# Nanobody side chains against a PqqD family protein

The target, a PqqD family protein from Bacteroidota: MRELLMRILRKKQNLVARRVGDEYILVPVVNKVAEMDKVYTLNEVGAFIWDQIDGKKTVDEIIQAVTHQYEVKRIIAQDDVINFIKKTENIILN

The starting nanobody, numbered sequentially along the chain: QVQLVESGGGLVQAGGSLRLSCAASGSISSAAPMGWYRQAPGKQRELVAAIRMSGRIDYADSVKGRFTLSRDNAKNTVYLQMNSLKPEDTAVYYCNVDTKDDYWGQGTQVTVSS

Predicted structure:
């Protein structure tokens, strides 16, 4: 847990992002072909977390940002951020 | 401050249905987790269903397929549709909102007779 909190994450390249209604959709592109069976669908909170992944903030700082943005307890924000990282592990770089 | 008002409990025969409502007064984030817990006599309080920050709905295994949680963000209200009720569903059902301050309703009794 503590090692994860200190990590700085970056986004992989070759993603297409689109807003569809209230959702944010990330689609990996391999050899100029969208992989539609590997789509990531994010709600508002997920989109906010994705925007926080900038190659500069630690995971701990992202959790703090979620806590402040949505006025929830740290443990709740931490759970959501960690689950987000697990869900998106194939499009994030450590 | 947030106040939670629960309604829809009561007595029902096995196999019947009930719909619980929980309206939140005051200002809460639409991202705040909301849900229902229940406590039967002599048992610990257990999760029934909750909407998480991601929008994922977690259900207890014992209610999957029978209960449906939904939320109306415009009314700050969550609903628990309970179908195919069993006597073991008898409990006090509590609404919960998980913000900086942990908010709970007063509870509504659900009694399922055989």
């Amino acid at each position: 847990m503590r090692e994860l909190l200190m990590r700085i994450l970056r986004k992989k390249q070759n993603l297409v992002a689109r807003r569809v209604g209230d959702e944010y959709i990330l689609v990996p592109v391999v050899n100029k072909v969208a992989e539609m069976d590997k789509v990531y669908t994010l709600n508002e909170v997920g989109a906010f977390i994705w925007d926080q992944i900038d190659g500069k903030k630690t995971v701990d700082e992202i959790i703090q940002a979620v806590t402040h943005q949505y006025e929830v307890k740290r443990i709740i924000a931490q759970d959501d951020v960690i689950n987000f990282i697990k869900k998106t592990e194939n499009i994030i770089l450590n | 401050q947030v106040q939670l008002v629960e309604s829809g409990g009561g007595l029902v025969q096995a196999g019947g249905s009930l719909r619980l409502s929980c309206a939140a007064s005051g200002s809460i984030s639409s991202a705040a987790p909301m849900g229902w817990y229940r406590q039967a006599p002599g048992k610990q309080r257990e999760l029934v269903a909750a909407i998480r920050m991601s929008g994922r709905i977690d259900y207890a295994d014992s209610v999957k397929g029978r209960f449906t949680l939904s939320r109306d963000n415009a009314k700050n209200t969550v609903y628990l549709q309970m179908n195919s009720l069993k006597p073991e569903d008898t409990a006090v059902y509590y609404c919960n909102v998980d913000t900086k301050d942990d908010y709970w309703g007063q509870g509504t009794q659900v009694t399922v007779s055989s």

All structures here are computer models, and the binding effects are predicted from them, not measured.

## 1. What does Lys100Asn do?

The binder's Lys100, in CDR3, forms a backbone-to-backbone hydrogen bond with the target's loop residue Glu71. Predicted binding is about the same, so lysine stays. Asparagine keeps that bond, rests against target Glu71 and Val72, and hydrogen-bonds to the Lys73 backbone, without evident benefit.

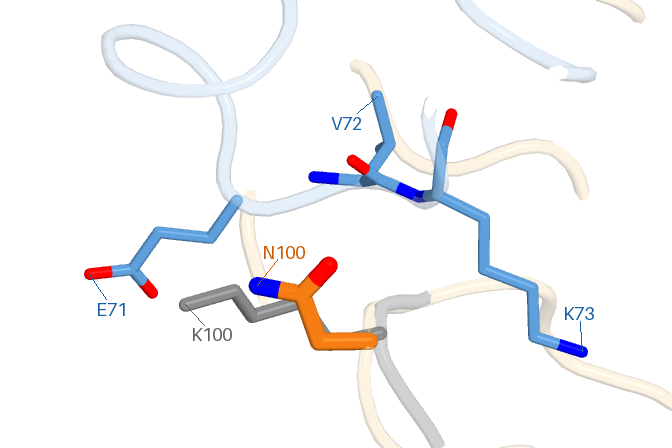
Lys100Asn, with the old side chain gray, the new one orange and target Glu71, Val72 and Lys73 blue. The close-ups each come from a single predicted structure, whose polar contacts are dashed; the text goes by what most predictions agree on, which may be fewer bonds.

## 2. How does Ala31Leu fare?

In CDR1, Ala31 lies against the target's helical Tyr70. Predicted binding is much weaker, and the change is dropped. No reliable bound arrangement emerges; leucine may be too bulky here.

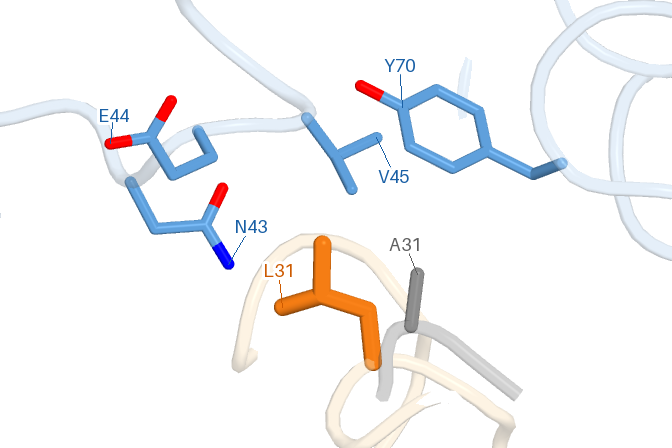
Ala31Leu near target Val45 and Tyr70.

## 3. What follows from Met53Tyr?

Met53, in CDR2, nestles among target Val45, Val66, Tyr70, Val72, Ile76 and Asp80, and its backbone hydrogen-bonds to Asn43. The predicted effect is strongly negative, so methionine remains. The model cannot place this variant confidently. A rigid ring probably fits this largely hydrophobic pocket less well than a flexible chain.

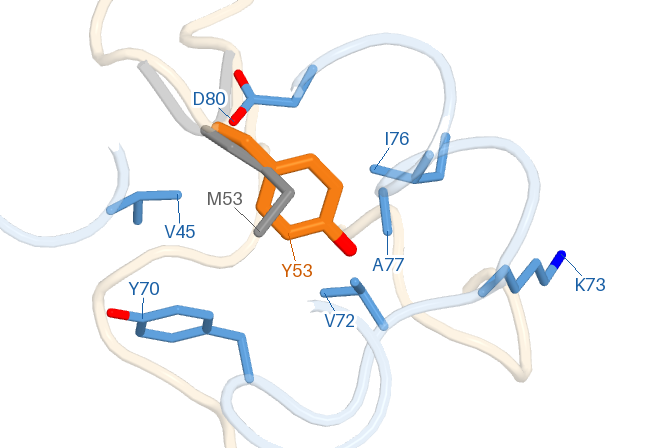
Met53Tyr laid onto the earlier design's pose, among target Val45, Tyr70, Val72 and Ile76.

## 4. What about Gly55Thr + Arg56Thr?

These CDR2 residues only graze the target, Gly55 at Asn43 and Arg56 at Asn83. The pair is set aside, as predicted binding is far weaker. The complex has no dependable geometry. Two branched residues might distort the loop, but neither can be blamed individually.

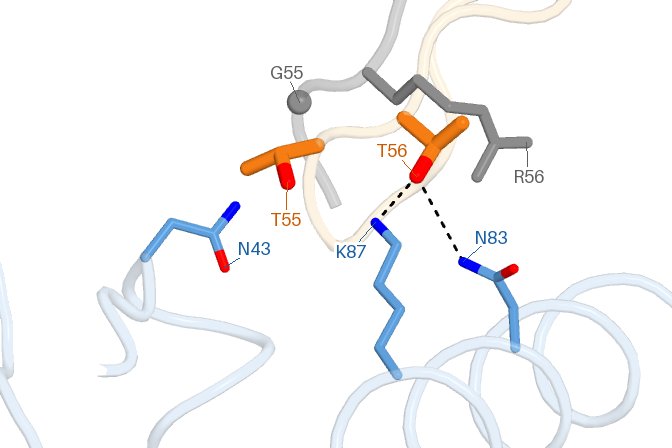
Gly55Thr + Arg56Thr near target Asn43, Asn83 and Lys87.

## 5. What happens with Ser54Val?

The binder's Ser54, in CDR2, hydrogen-bonds through its backbone to target Asn43 and Asp80. Predicted binding is stronger, making this the best design so far. Valine keeps both bonds and presses against Asp80, while the binder's Met53 gains a backbone bond to Asp80 and Lys100 meets target Val72. The branched side chain may seat the loop more snugly.

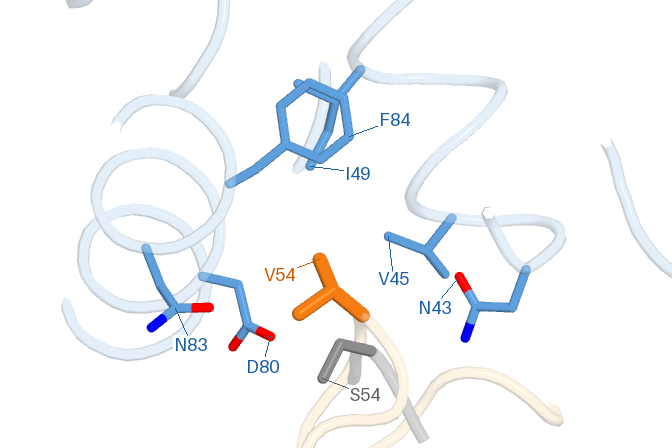
Ser54Val with target Asn43, Val45, Ile49, Asp80 and Phe84.

## 6. Where does Met53Leu lead?

The binder's Met53 fills its pocket, with backbone bonds to target Asn43 and Asp80. The predicted effect is negative, and leucine is not kept. The bonds survive, but contact with target Val66 and Tyr70 disappears, and the binder's Pro33 leaves target Ile76. Though hydrophobic, leucine apparently lacks methionine's reach.

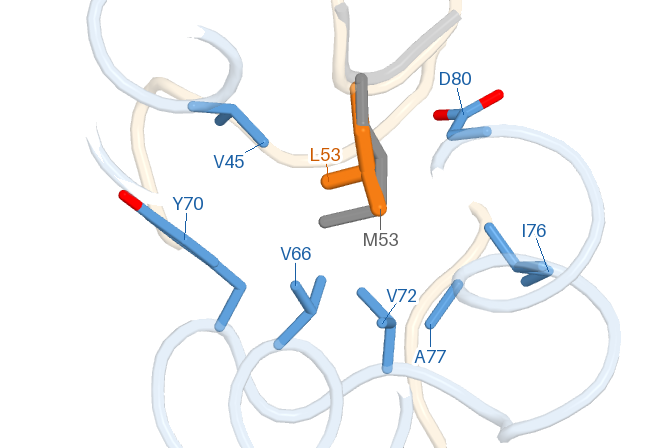
Met53Leu among target Val45, Val66, Tyr70 and Ile76.

## 7. How does Ala31Leu + Pro33Ile perform?

In CDR1, Ala31 touches target Tyr70 and Pro33 touches target Ile76. Predicted binding is much weaker, and both changes are discarded. Those contacts persist, leucine adds target Val45, and the binder's Arg52 meets Asp80. However, the binder's Met53 loses Val66, and Lys100 loses Val72 and its Glu71 bond. Extra bulk may push the nanobody out of position.

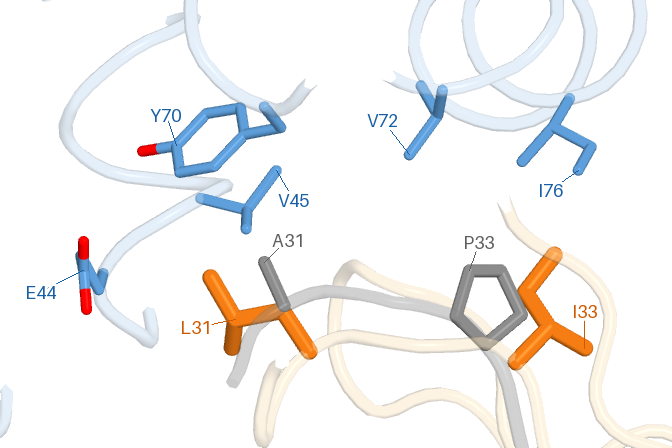
Ala31Leu + Pro33Ile beside target Val45, Tyr70 and Ile76.

## 8. What is the effect of Asp102Pro?

Asp102, in CDR3, forms a salt bridge with the target's loop residue Lys73. With proline, predicted binding is weaker, so aspartate stays. Proline merely brushes Lys73, and the lost charge pairing is the likely cost.

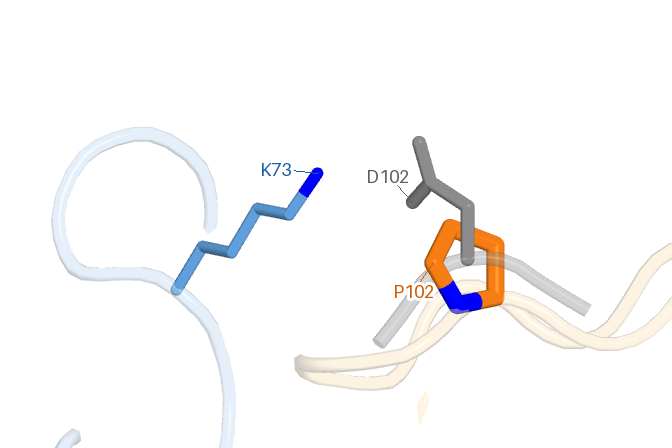
Asp102Pro next to target Lys73.

## 9. What comes of Ala31Met + Lys100Asn?

The binder's Ala31 rests on target Tyr70; Lys100 bonds to the target's Glu71 backbone and touches Glu71 and Val72. The predicted effect is strongly negative, and the pair is dropped. Methionine contacts target Val45 and Tyr70, while asparagine trades the Glu71 bond for one to the Lys73 backbone. Lys100Asn was neutral on the starting design, so bulk at 31 is the likelier cause.

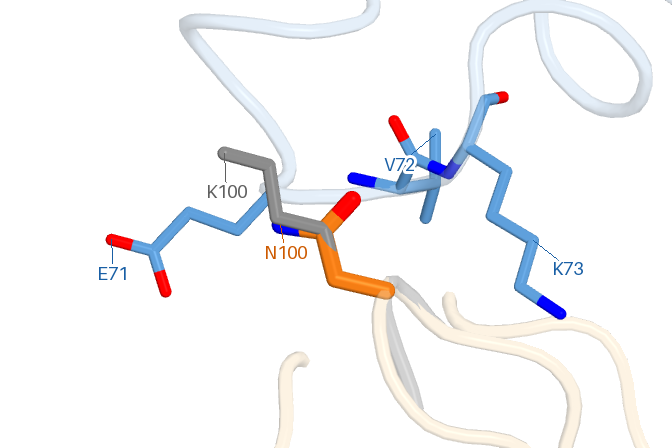
Lys100Asn, one of the two changes, with target Glu71, Val72 and Lys73.

## 10. How does Ser30Ala + Lys100Ile turn out?

Ser30, in CDR1, skims target Glu44, and Lys100 holds the target's Glu71–Val72 stretch. Predicted binding is weaker, so neither change stays. Alanine finds no lasting partner, isoleucine keeps the packing without the backbone bond, and the binder's Asp58 approaches the like-charged target Asp79. Any of these could contribute.

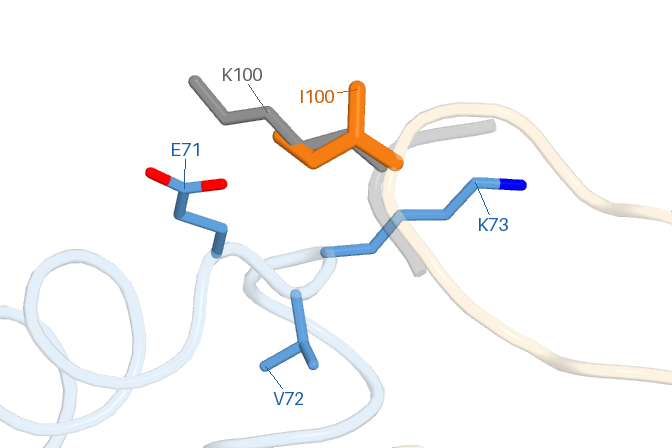
Lys100Ile, one of the two changes, with target Glu71, Val72 and Lys73.

## 11. What does Met53Lys do?

The binder's Met53 sits among mostly nonpolar side chains, including target Val45, Val66 and Ile76. The predicted effect is strongly negative, and methionine is retained. No convincing complex forms in the model. Lysine is long and flexible too, but burying its charge is probably costly.

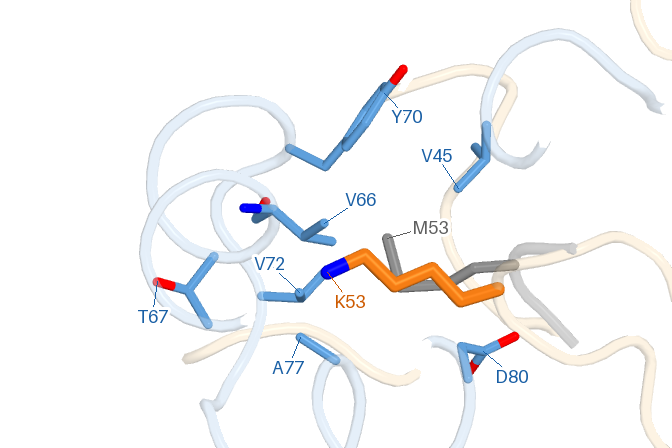
Met53Lys laid onto the earlier design's pose, among target Val45, Val66, Tyr70 and Asp80.

## 12. What happens with Thr99Tyr?

Thr99, in CDR3, lightly touches target Glu71, Val72, Lys73 and Ile76. Predicted binding is essentially unchanged, so threonine stays. Tyrosine leans on target Val72 and makes a backbone-to-backbone bond with Lys73. The binder's Lys100 swaps its Val72 contact and Glu71 backbone bond for a Glu71 salt bridge. Gains and losses seem to cancel.

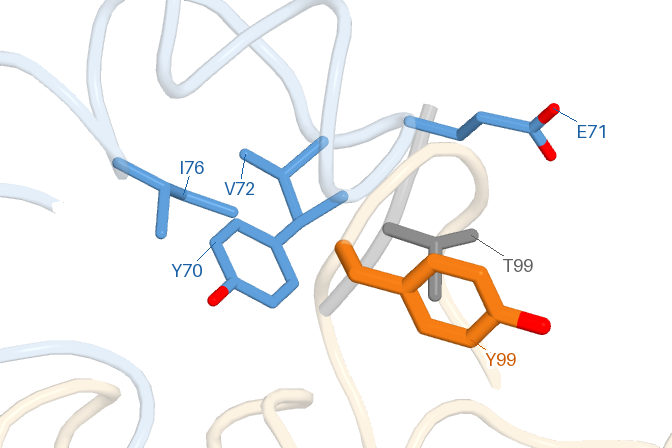
Thr99Tyr near target Tyr70, Glu71, Val72 and Ile76.

## 13. What about Thr99Ser + Asp102Tyr?

The binder's Thr99 grazes the target loop, where Asp102 pairs with target Lys73. The predicted effect is negative, and the pair is not adopted. Serine bonds backbone to backbone with Lys73 and tyrosine lies against it, while the binder's Lys100 leaves target Val72. As with proline at 102, the missing salt bridge is a plausible cause.

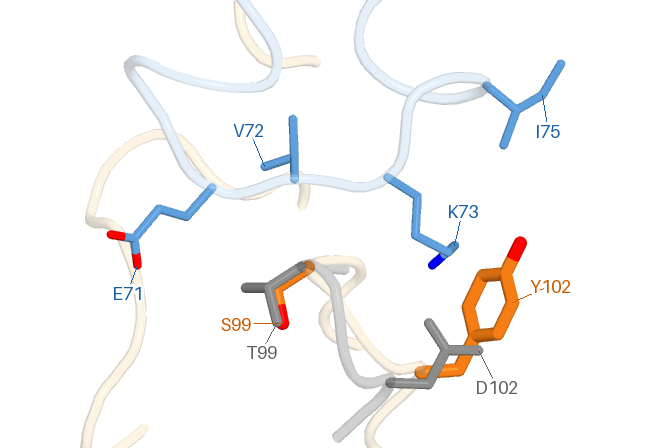
Thr99Ser + Asp102Tyr with target Glu71, Val72, Lys73 and Ile75.

## 14. How does Lys100His fare?

The binder's Lys100 lies along target Glu71 and Val72, bonded to the Glu71 backbone. Histidine makes predicted binding weaker and is dropped. It has only glancing contact with the target loop, suggesting that its ring sits poorly there.

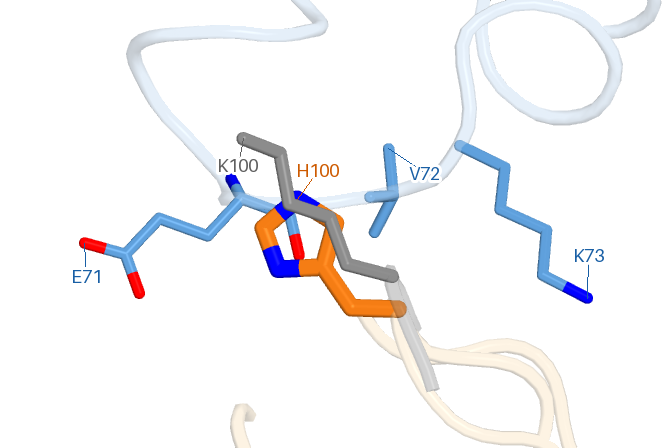
Lys100His beside target Glu71, Val72 and Lys73.

## 15. What follows from Val54Ser + Lys100Leu?

The binder's Val54 touches target Asp80 and bonds through its backbone to Asn43 and Asp80; Lys100 engages target Glu71 and Val72. Predicted binding is weaker, so both original residues remain. Serine keeps the bonds but loses the packing, and leucine does the opposite. Undoing the gain from trial 5 could suffice, leaving leucine's share unclear.

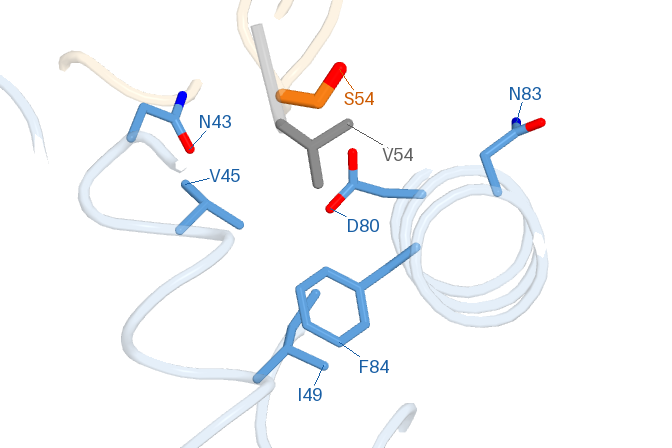
Val54Ser, one of the two changes, with target Asn43, Val45, Asp80 and Phe84.

## 16. Where does Arg52Asn lead?

Arg52, in CDR2, sits at the fringe of the target's acidic Asp79 and Asp80. The predicted effect is negative, so arginine stays. Asparagine touches and hydrogen-bonds to Asp80, but the binder's Val54 shifts onto target Phe84, losing both backbone bonds and its Asp80 packing. The new bond apparently cannot offset this rearrangement and the lost positive charge.

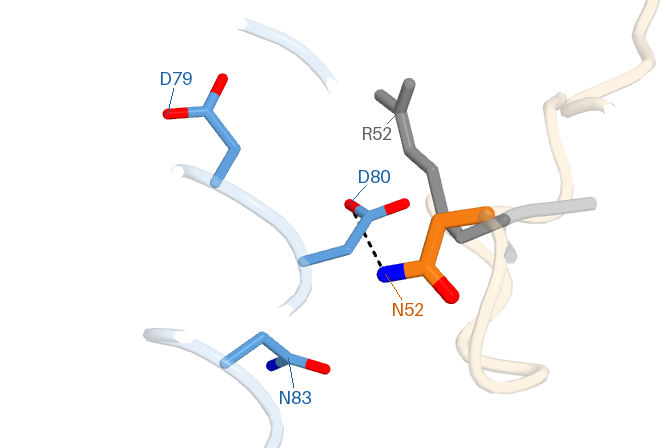
Arg52Asn near target Asp79, Asp80 and Asn83.

## 17. What is the effect of Ser30Arg?

The binder's Ser30 makes faint contact with target Glu44. Predicted binding holds about level, and serine is kept. Despite its opposite charge, arginine forms no stable contact with Glu44. The binder's Lys100 loses its Glu71 bond and Val72 contact, so these may not be essential.

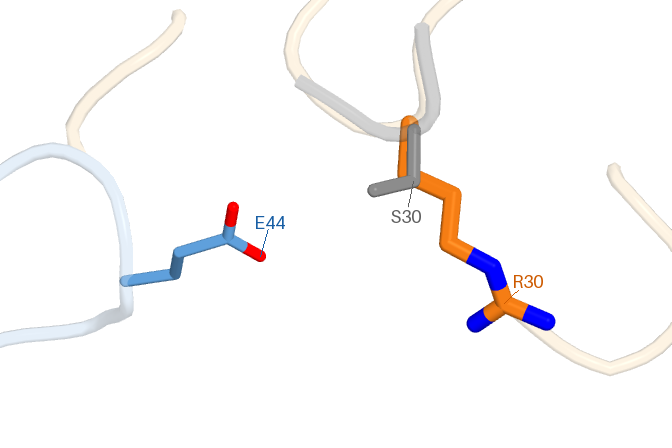
Ser30Arg near target Glu44.

## 18. What comes of Ala31Gly + Asp98Glu?

The binder's Ala31 rests on target Tyr70, and Asp98, in CDR3, on target Ile76. Predicted binding is stronger, and both changes are carried forward. Glutamate keeps the Ile76 contact, while glycine only skims Val45 and Tyr70. The binder's Ser29 now hydrogen-bonds to the target's Tyr70 backbone, and Ser30 to Glu44. Glycine may let CDR1 settle closer, although neither change is tested alone.

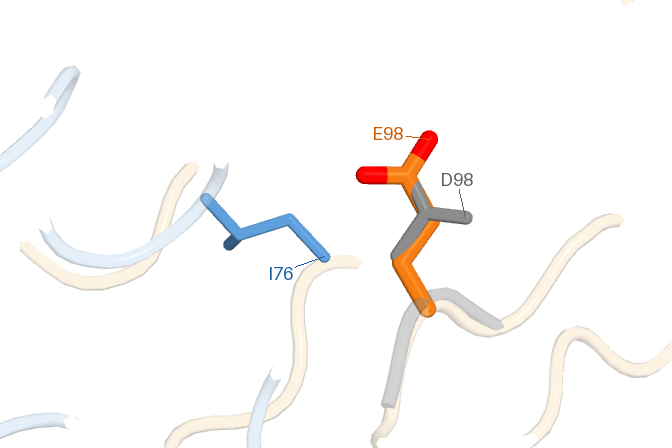
Asp98Glu, one of the two changes, against target Ile76.

## What does this target want from a binder?

The best design overall carries Ala31Gly + Ser54Val + Asp98Glu. Its predicted binding is much stronger than the starting nanobody's, with moderate confidence in the modelled interface.

Its sequence: QVQLVESGGGLVQAGGSLRLSCAASGSISSGAPMGWYRQAPGKQRELVAAIRMVGRIDYADSVKGRFTLSRDNAKNTVYLQMNSLKPEDTAVYYCNVETKDDYWGQGTQVTVSS

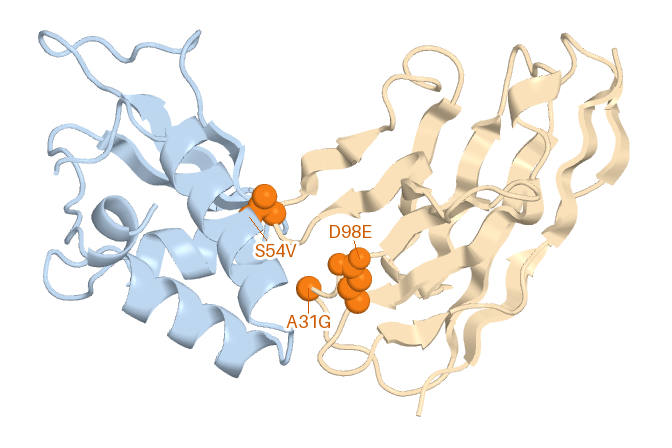
The final complex, with the target pale blue, the binder pale orange and side chains differing from the start as orange spheres.

The predictions favor a long, flexible, uncharged methionine at binder position 53, filling the pocket between the target's helices; tyrosine, leucine and lysine all do worse. Beside it, they favor valine over serine at 54, with both backbones bonded to target Asn43 and Asp80. Arginines are worth keeping at 52 and at 56, which in the final model pairs with target Asp79 and hydrogen-bonds to Asn83.

In CDR1, the predictions favor a tiny residue at 31, with serines 29 and 30 bonding to target Tyr70 and Glu44. The binder's Pro33 and Glu98 cover target Ile76. In CDR3, they favor an acidic residue at 102 facing target Lys73, and no tested replacement improves on lysine at 100.

Avoid bulk at 31, a ring or charge at 53, and new contacts that displace the CDR2 backbone bonds.